# Redesigning a minibinder for a zinc-binding dehydrogenase

The target is a zinc-binding dehydrogenase from Enterobacteriaceae.

Target sequence: AAMLADVKPGKKIIILGAGCIGLMTLQACKCLGATEIAVVDVLEKRLIMAEQLGATVVINGAKEDTIARCQQFTEDMGADLVFETAGSS

Starting binder: MKYKDLIKKEKVFSVPFKDKDGEDRVFLLVIKGNKLQAYFINLNDPSKVLLLGASISKKFLKELKGQEPIYIKDPEVIKKIDKGLEILKKRQ

Predicted complex (target, then binder):
């Protein structure tokens, strides 16, 4: 299967949420060839699973400054893709 | 709407994959104007279809617009995608 992009360095993906939809999104992105994926959630158990499924960075928004960690991840250049997967109210 | 109509109208990247629980899925990444949308079709149960929005940088959007789309060719998979898309349309 063809890869999503023949883009190697610097493509940064942020997935907001590590519930069922977030983890599926992570898996789909990996299948498309993404190599730099940060996943954000507030539940440590979910983030452990995200890391096991191949997230390169996991961020616990209940314990860390999410904005600062995302700025670090993108080297202050912003993400190329952001997926909002957490259920909203 | 049918997958055939969707791929005529929009640029689509179509990716079959197996999720962590063993369910067969298709991820459809759709460029719609200046937005990016994701469809998740569960091939084992199309009623579990999902539409997910995304934010994309202008630079990456331009790169994706220049790439060749990726299409599903298997008619049996397409039938399941069609079922999922129809179910999603009825939910709106």
């Amino acid at each position: 299967a063809a890869m999503l992009a023949d883009v190697k360095p610097g493509k940064k993906i942020i997935i907001l949420g590590a519930g069922c939809i977030g983890l599926m999104t992570l898996q789909a992105c990996k299948c498309l060839g993404a190599t730099e994926i940060a996943v954000v959630d507030v539940l440590e158990k979910r983030l452990i699973m995200a890391e096991q499924l191949g997230a390169t960075v996991v961020i616990n928004g209940a314990k860390e400054d999410t904005i600062a960690r995302c700025q670090q991840f993108t080297e202050d250049m912003g993400a190329d893709l952001v997926f909002e997967t957490a259920g909203s109210s | 709407m049918k997958y055939k109509d969707l791929i005529k109208k929009e640029k689509v990247f179509s990716v079959p994959f197996k999720d962590k629980d063993g369910e067969d899925r298709v991820f459809l990444l759709v460029i719609k104007g200046n937005k990016l949308q994701a469809y998740f079709i569960n091939l084992n149960d199309p009623s579990k279809v999902l539409l997910l929005g995304a934010s994309i940088s202008k630079k990456f959007l331009k790169e994706l617009k220049g790439q060749e789309p990726i299409y599903i060719k298997d008619p049996e998979v397409i039938k399941k995608i069609d079922k999922g898309l129809e179910i999603l349309k009825k939910r709106q």

All structures and binding outcomes here are computed predictions, unconfirmed by measurement.

## K to F at position 20

Does this change in a binder loop improve complementarity with the target?

Result: Yes, predicted binding improves greatly, and the change is kept. Like K20, F20 touches target L23 and L53 and keeps a backbone hydrogen bond to Q27. It trades target M49 for C20 and also rests against Q27. An aromatic ring probably suits this largely nonpolar helical patch better than a charged chain.

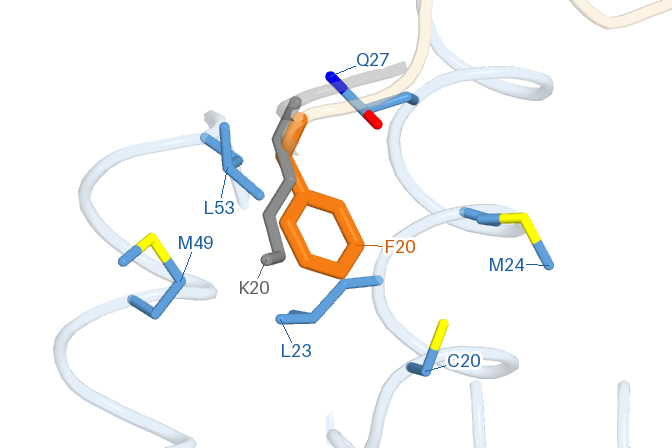
K to F at position 20, with the old side chain gray, the new one orange, and target residues including C20, L23 and L53 blue. Throughout, dashed lines are the polar contacts of just the one model drawn; the description keeps to bonds found in a majority of the models.

## R to W at position 25, L to F at 36, F to Y at 60

How would a binder with these changes compare with the best design so far?

Result: Predicted affinity is comparable, so the changes are dropped. On the binder's strands, W25 still meets target M24, and F36 reaches target F83 as well as L81. Helical Y60 keeps target K11, D80 and L81 but loses V7. Together, the larger side chains seem merely tolerated.

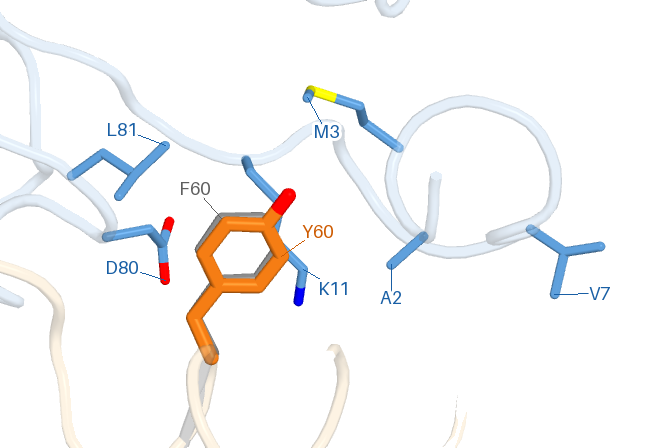
F to Y at position 60, near target V7, K11, D80 and L81.

## F to H at position 27, A to I at 54, I to L at 70

What do these changes do to binding?

Result: They severely impair predicted binding and are discarded. Previously, strand residue F27 touched target A28 and L32, strand residue A54 touched target F83, and loop residue I70 had no lasting contact. The variant cannot be placed reliably, so added polarity at 27 and crowding at 54 are only possible causes.

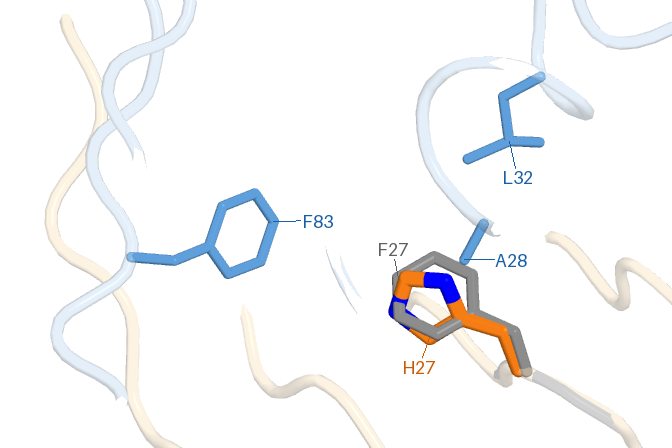
F to H at position 27, overlaid on the earlier pose beside target A28, L32 and F83.

## L to K at position 51, L to I at 52, S to H at 55

Does binding get worse or better with these changes to the binder's fourth strand?

Result: Better, by prediction, and all are carried forward. H55 preserves the backbone pairing with target V82 and adds contact and a hydrogen bond with E84. I52 stays on target F83 while exchanging T85 for T25. Position 51 has no stable contact before or after. The new bond plausibly helps, though no change is isolated.

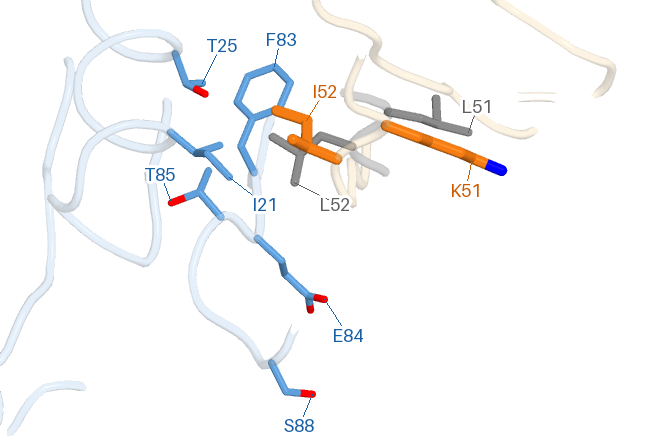
L to I at position 52 and L to K at 51, with target T25, F83 and T85.

## F to L at position 13, F to L at 60, L to F at 64

What is the binding outcome of these changes?

Result: Predicted binding is impaired, and they are dropped. In the binder's second helix, L60 loses target V7, and F64 only grazes target D6. On the first strand, L13 gains target A5. The shorter reach at 60 may outweigh that gain.

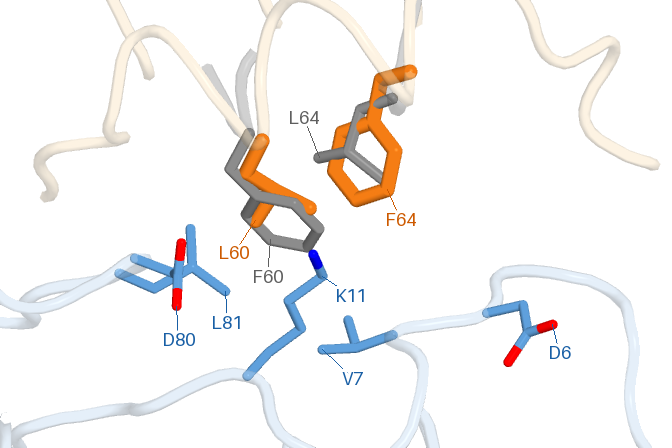
F to L at position 60 and L to F at 64, with target D6, V7 and L81.

## F to N at position 20, L to W at 36, S to H at 57

Do these changes leave binding better or worse than in the best design so far?

Result: Far worse in the prediction, so none is kept. In the binder's loops, F20 covered target C20, L23 and L53, and S57 paired with the backbone of target D80. Strand residue L36 only brushed target L81. Losing the ring at 20 may hurt, but no dependable model of the complex is available to show why.

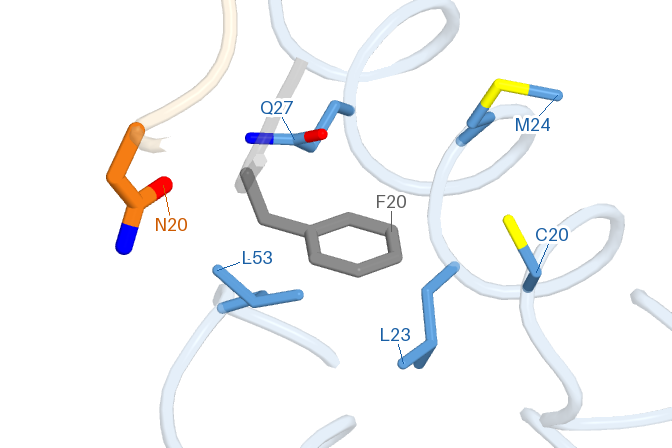
F to N at position 20, overlaid on the earlier pose near target C20, L23 and L53.

## L to I at position 50, A to L at 54, Q to F at 67

Do these changes improve the fit at the interface?

Result: No, predicted binding worsens sharply, and they are discarded. On the fourth strand, L50 met target I21 and A54 met target F83, while loop residue Q67 hydrogen-bonded to target D6. The new binding position is uncertain, although enlarging residue 54 is again a suspect.

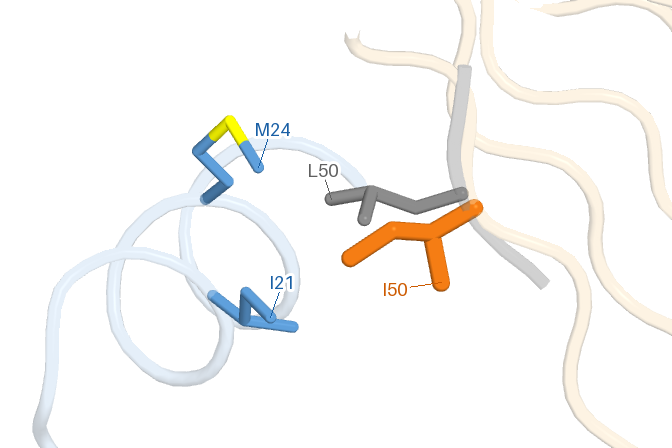
L to I at position 50, overlaid on the earlier pose beside target I21 and M24.

## A to P at position 54

How would affinity compare with only this change?

Result: Predicted affinity is much lower, so A54 stays. P54 retains target F83 and adds L81, but binder L29, A38 and I52 all lose F83. Proline restricts the backbone and lacks an amide hydrogen, so it probably distorts the strand that pairs with the target.

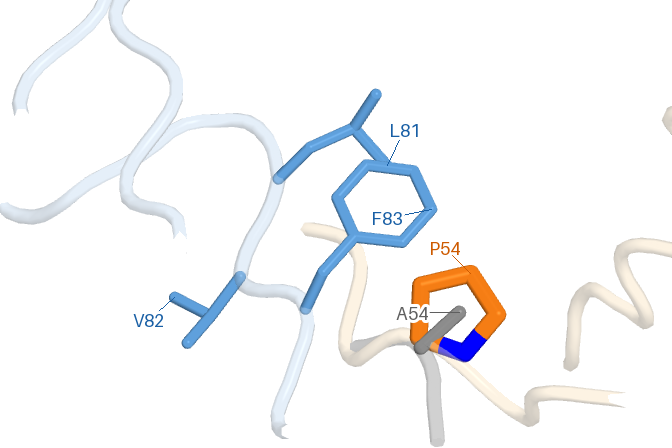
A to P at position 54, with target L81, V82 and F83.

## L to N at position 29, I to M at 52

What effect do these strand changes have on binding?

Result: They greatly weaken predicted binding and are dropped. L29 lay against target F83, which N29 scarcely reaches. M52 keeps target F83 but shifts from T25 to E84 and T85, and binder A38 loses F83. A thinner nonpolar cover over that ring may be responsible.

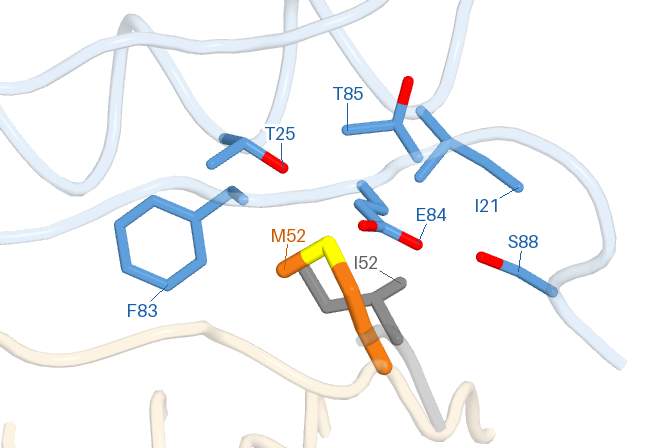
I to M at position 52, with target T25, F83, E84 and T85.

## H to R at position 55

Is binding worse or better with this variant?

Result: Most likely neither, as modelled, so H55 stays. R55 keeps the strand pairing with target V82 and replaces the hydrogen bond to E84 with a salt bridge. Either side chain appears to suit this acidic partner.

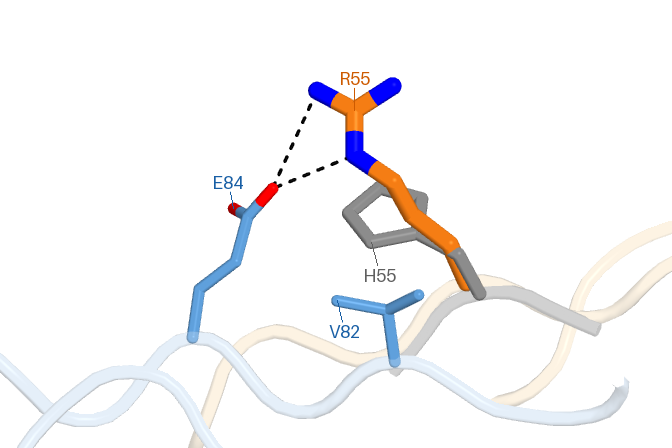
H to R at position 55, beside target V82 and E84.

## F to I at position 60, E to A at 68

How does binding fare with these changes?

Result: Predicted binding is heavily impaired, and neither is kept. I60 still touches target K11 and D80 but loses V7 and L81. Loop position 68 makes no persistent contact either way. This suggests that the ring at 60 reaches nonpolar surface that isoleucine cannot, though the changes are not separated.

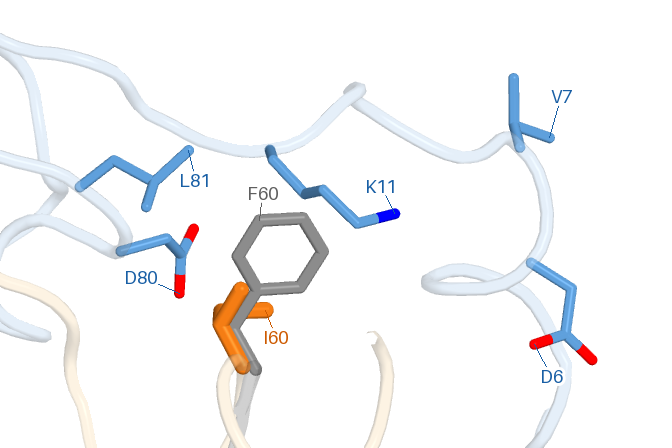
F to I at position 60, with target V7, K11, D80 and L81.

## G to E at position 53

Does this change leave binding better or worse?

Result: Neither; predicted binding is about equal, and G53 stays. E53 maintains the fourth strand's backbone bond with target E84 and adds contact with it, but brings like charges together. These effects may cancel.

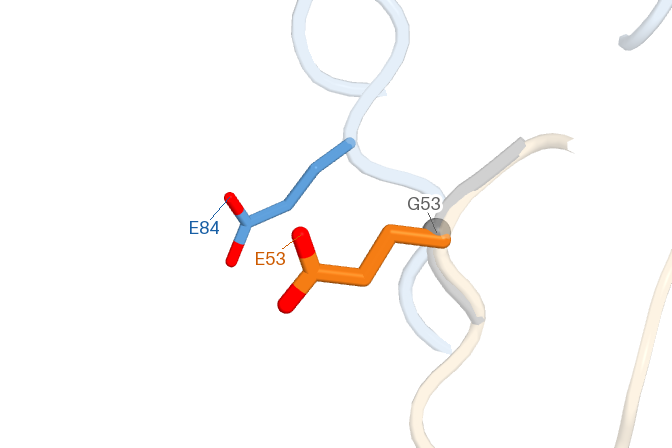
G to E at position 53, beside target E84.

## R to I at position 25

Does this change improve complementarity?

Result: No, predicted binding is essentially unchanged, and R25 stays. From the second strand, both side chains lean on target M24, as tryptophan did. The contact seems to need only some hydrocarbon surface, which arginine's stem supplies.

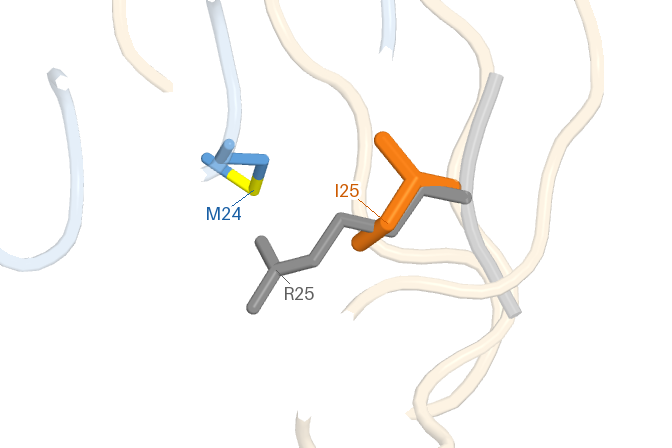
R to I at position 25, beside target M24.

## F to L at position 40, L to H at 50

How would affinity with these changes compare with the best design so far?

Result: Predicted affinity is higher, and both are carried forward. On the third strand, L40 keeps target M24 and exchanges T25 and A28 for I21. H50 touches target I21, as L50 did. Binder F17 and F20 gain target M24, and binder F27 gains target T25. The smaller residue at 40 may let those rings settle onto the target helix, but either change could contribute.

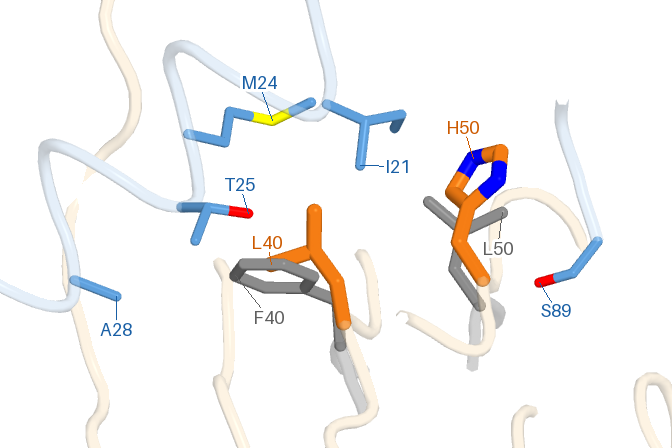
F to L at position 40 and L to H at 50, with target I21, M24, T25 and A28.

## F to M at position 27, H to E at 50, K to L at 51

What do these strand changes do to binding?

Result: They strongly impair predicted binding and are discarded. M27 keeps target T25 and A28 but loses F83. E50 still meets nonpolar target I21, now with a charge, while position 51 remains peripheral. Either the lost ring or the added acid could be costly.

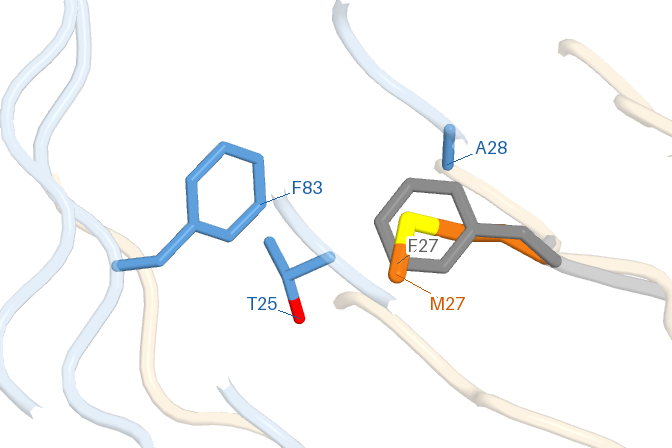
F to M at position 27, with target T25, A28 and F83.

## F to Y at position 17, F to R at 20, E to R at 63

Does binding get worse or better with this design?

Result: Much worse, the prediction says, and it is set aside. R20 loses target C20, L23, M24 and M49. Helical R63 puts a positive charge near target K11, where E63 formed a salt bridge. Strand residue Y17 gains a hydrogen bond to the backbone of target M24, apparently too little to offset lost packing and repulsion.

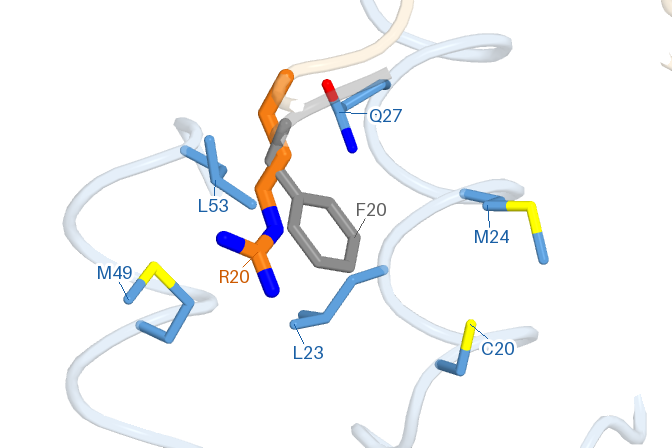
F to R at position 20, with target C20, L23, M24, Q27, M49 and L53.

## D to E at position 19

What is the binding outcome of this first-strand change?

Result: Predicted binding is greatly impaired, so D19 stays. E19 keeps target M24 and gains a hydrogen bond to Q27, but neighbouring binder F20 loses target C20, L23 and M24. The longer acid probably displaces that ring, costing more than the bond returns.

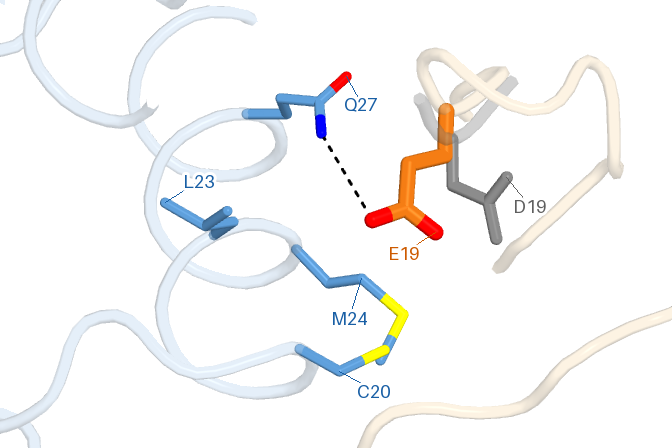
D to E at position 19, with target C20, L23, M24 and Q27.

## A to I at position 38, I to Y at 52, L to Q at 88

Do these changes leave binding better or worse than in the best design so far?

Result: Predicted binding is far worse, and they are dropped. Strand residue I38 still meets target F83, but Y52 leaves it for target T85, S88 and a hydrogen bond to T25. Helical Q88 loses a marginal contact with target S89, and binder F20 loses target C20 and M24. Extra bulk on the sheet may shift the binder.

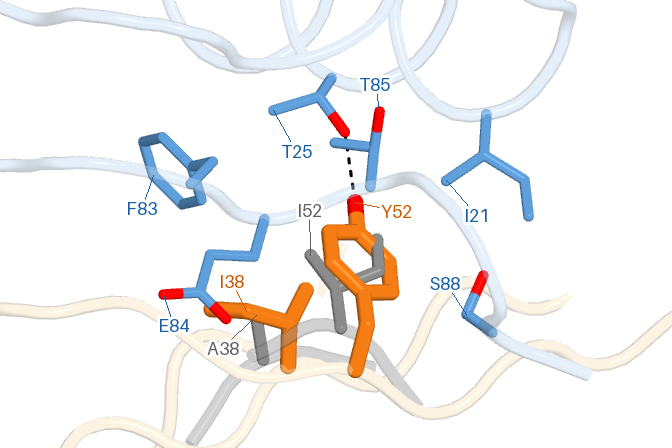
I to Y at position 52 and A to I at 38, with target I21, T25, F83 and T85.

## What does this target want from a binder?

The best design overall carries F20, L40, H50, K51, I52 and H55. It is predicted to bind far better than the start, with a confidently modelled interface.

Final binder: MKYKDLIKKEKVFSVPFKDFDGEDRVFLLVIKGNKLQAYLINLNDPSKVHKIGAHISKKFLKELKGQEPIYIKDPEVIKKIDKGLEILKKRQ

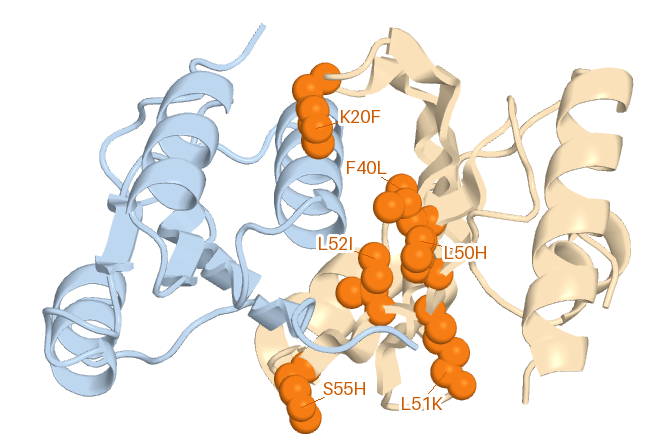
The whole final complex, with the target pale blue, the binder pale orange and side chains that differ from the start as orange spheres.

The predictions favor nonpolar cover for the target's helical face around I21, M24 and A28, supplied by binder F17, F20, F27 and L40. The ring at 20 has the clearest support, and it fares better beside aspartate at 19 than beside glutamate. Position 25 is tolerant.

They also favor a regular fourth strand, with binder positions 53, 55 and the adjoining 57 pairing with the backbone of target E84, V82 and D80. Histidine or arginine at 55 suits target E84. Binder F27, L29 and I52 surround target F83 together with the small A38 and A54. An aromatic residue at 60 suits the area around target L81, and an acid at 63 complements target K11.

The predictions argue against proline at 54 and hydrogen bonds gained at the expense of nonpolar contact. Less certainly, because these changes came in groups, they disfavor extra bulk at 38, 52 or 54, polar residues at 20, 27 or 29, aliphatic residues at 60, and a positive charge at 63.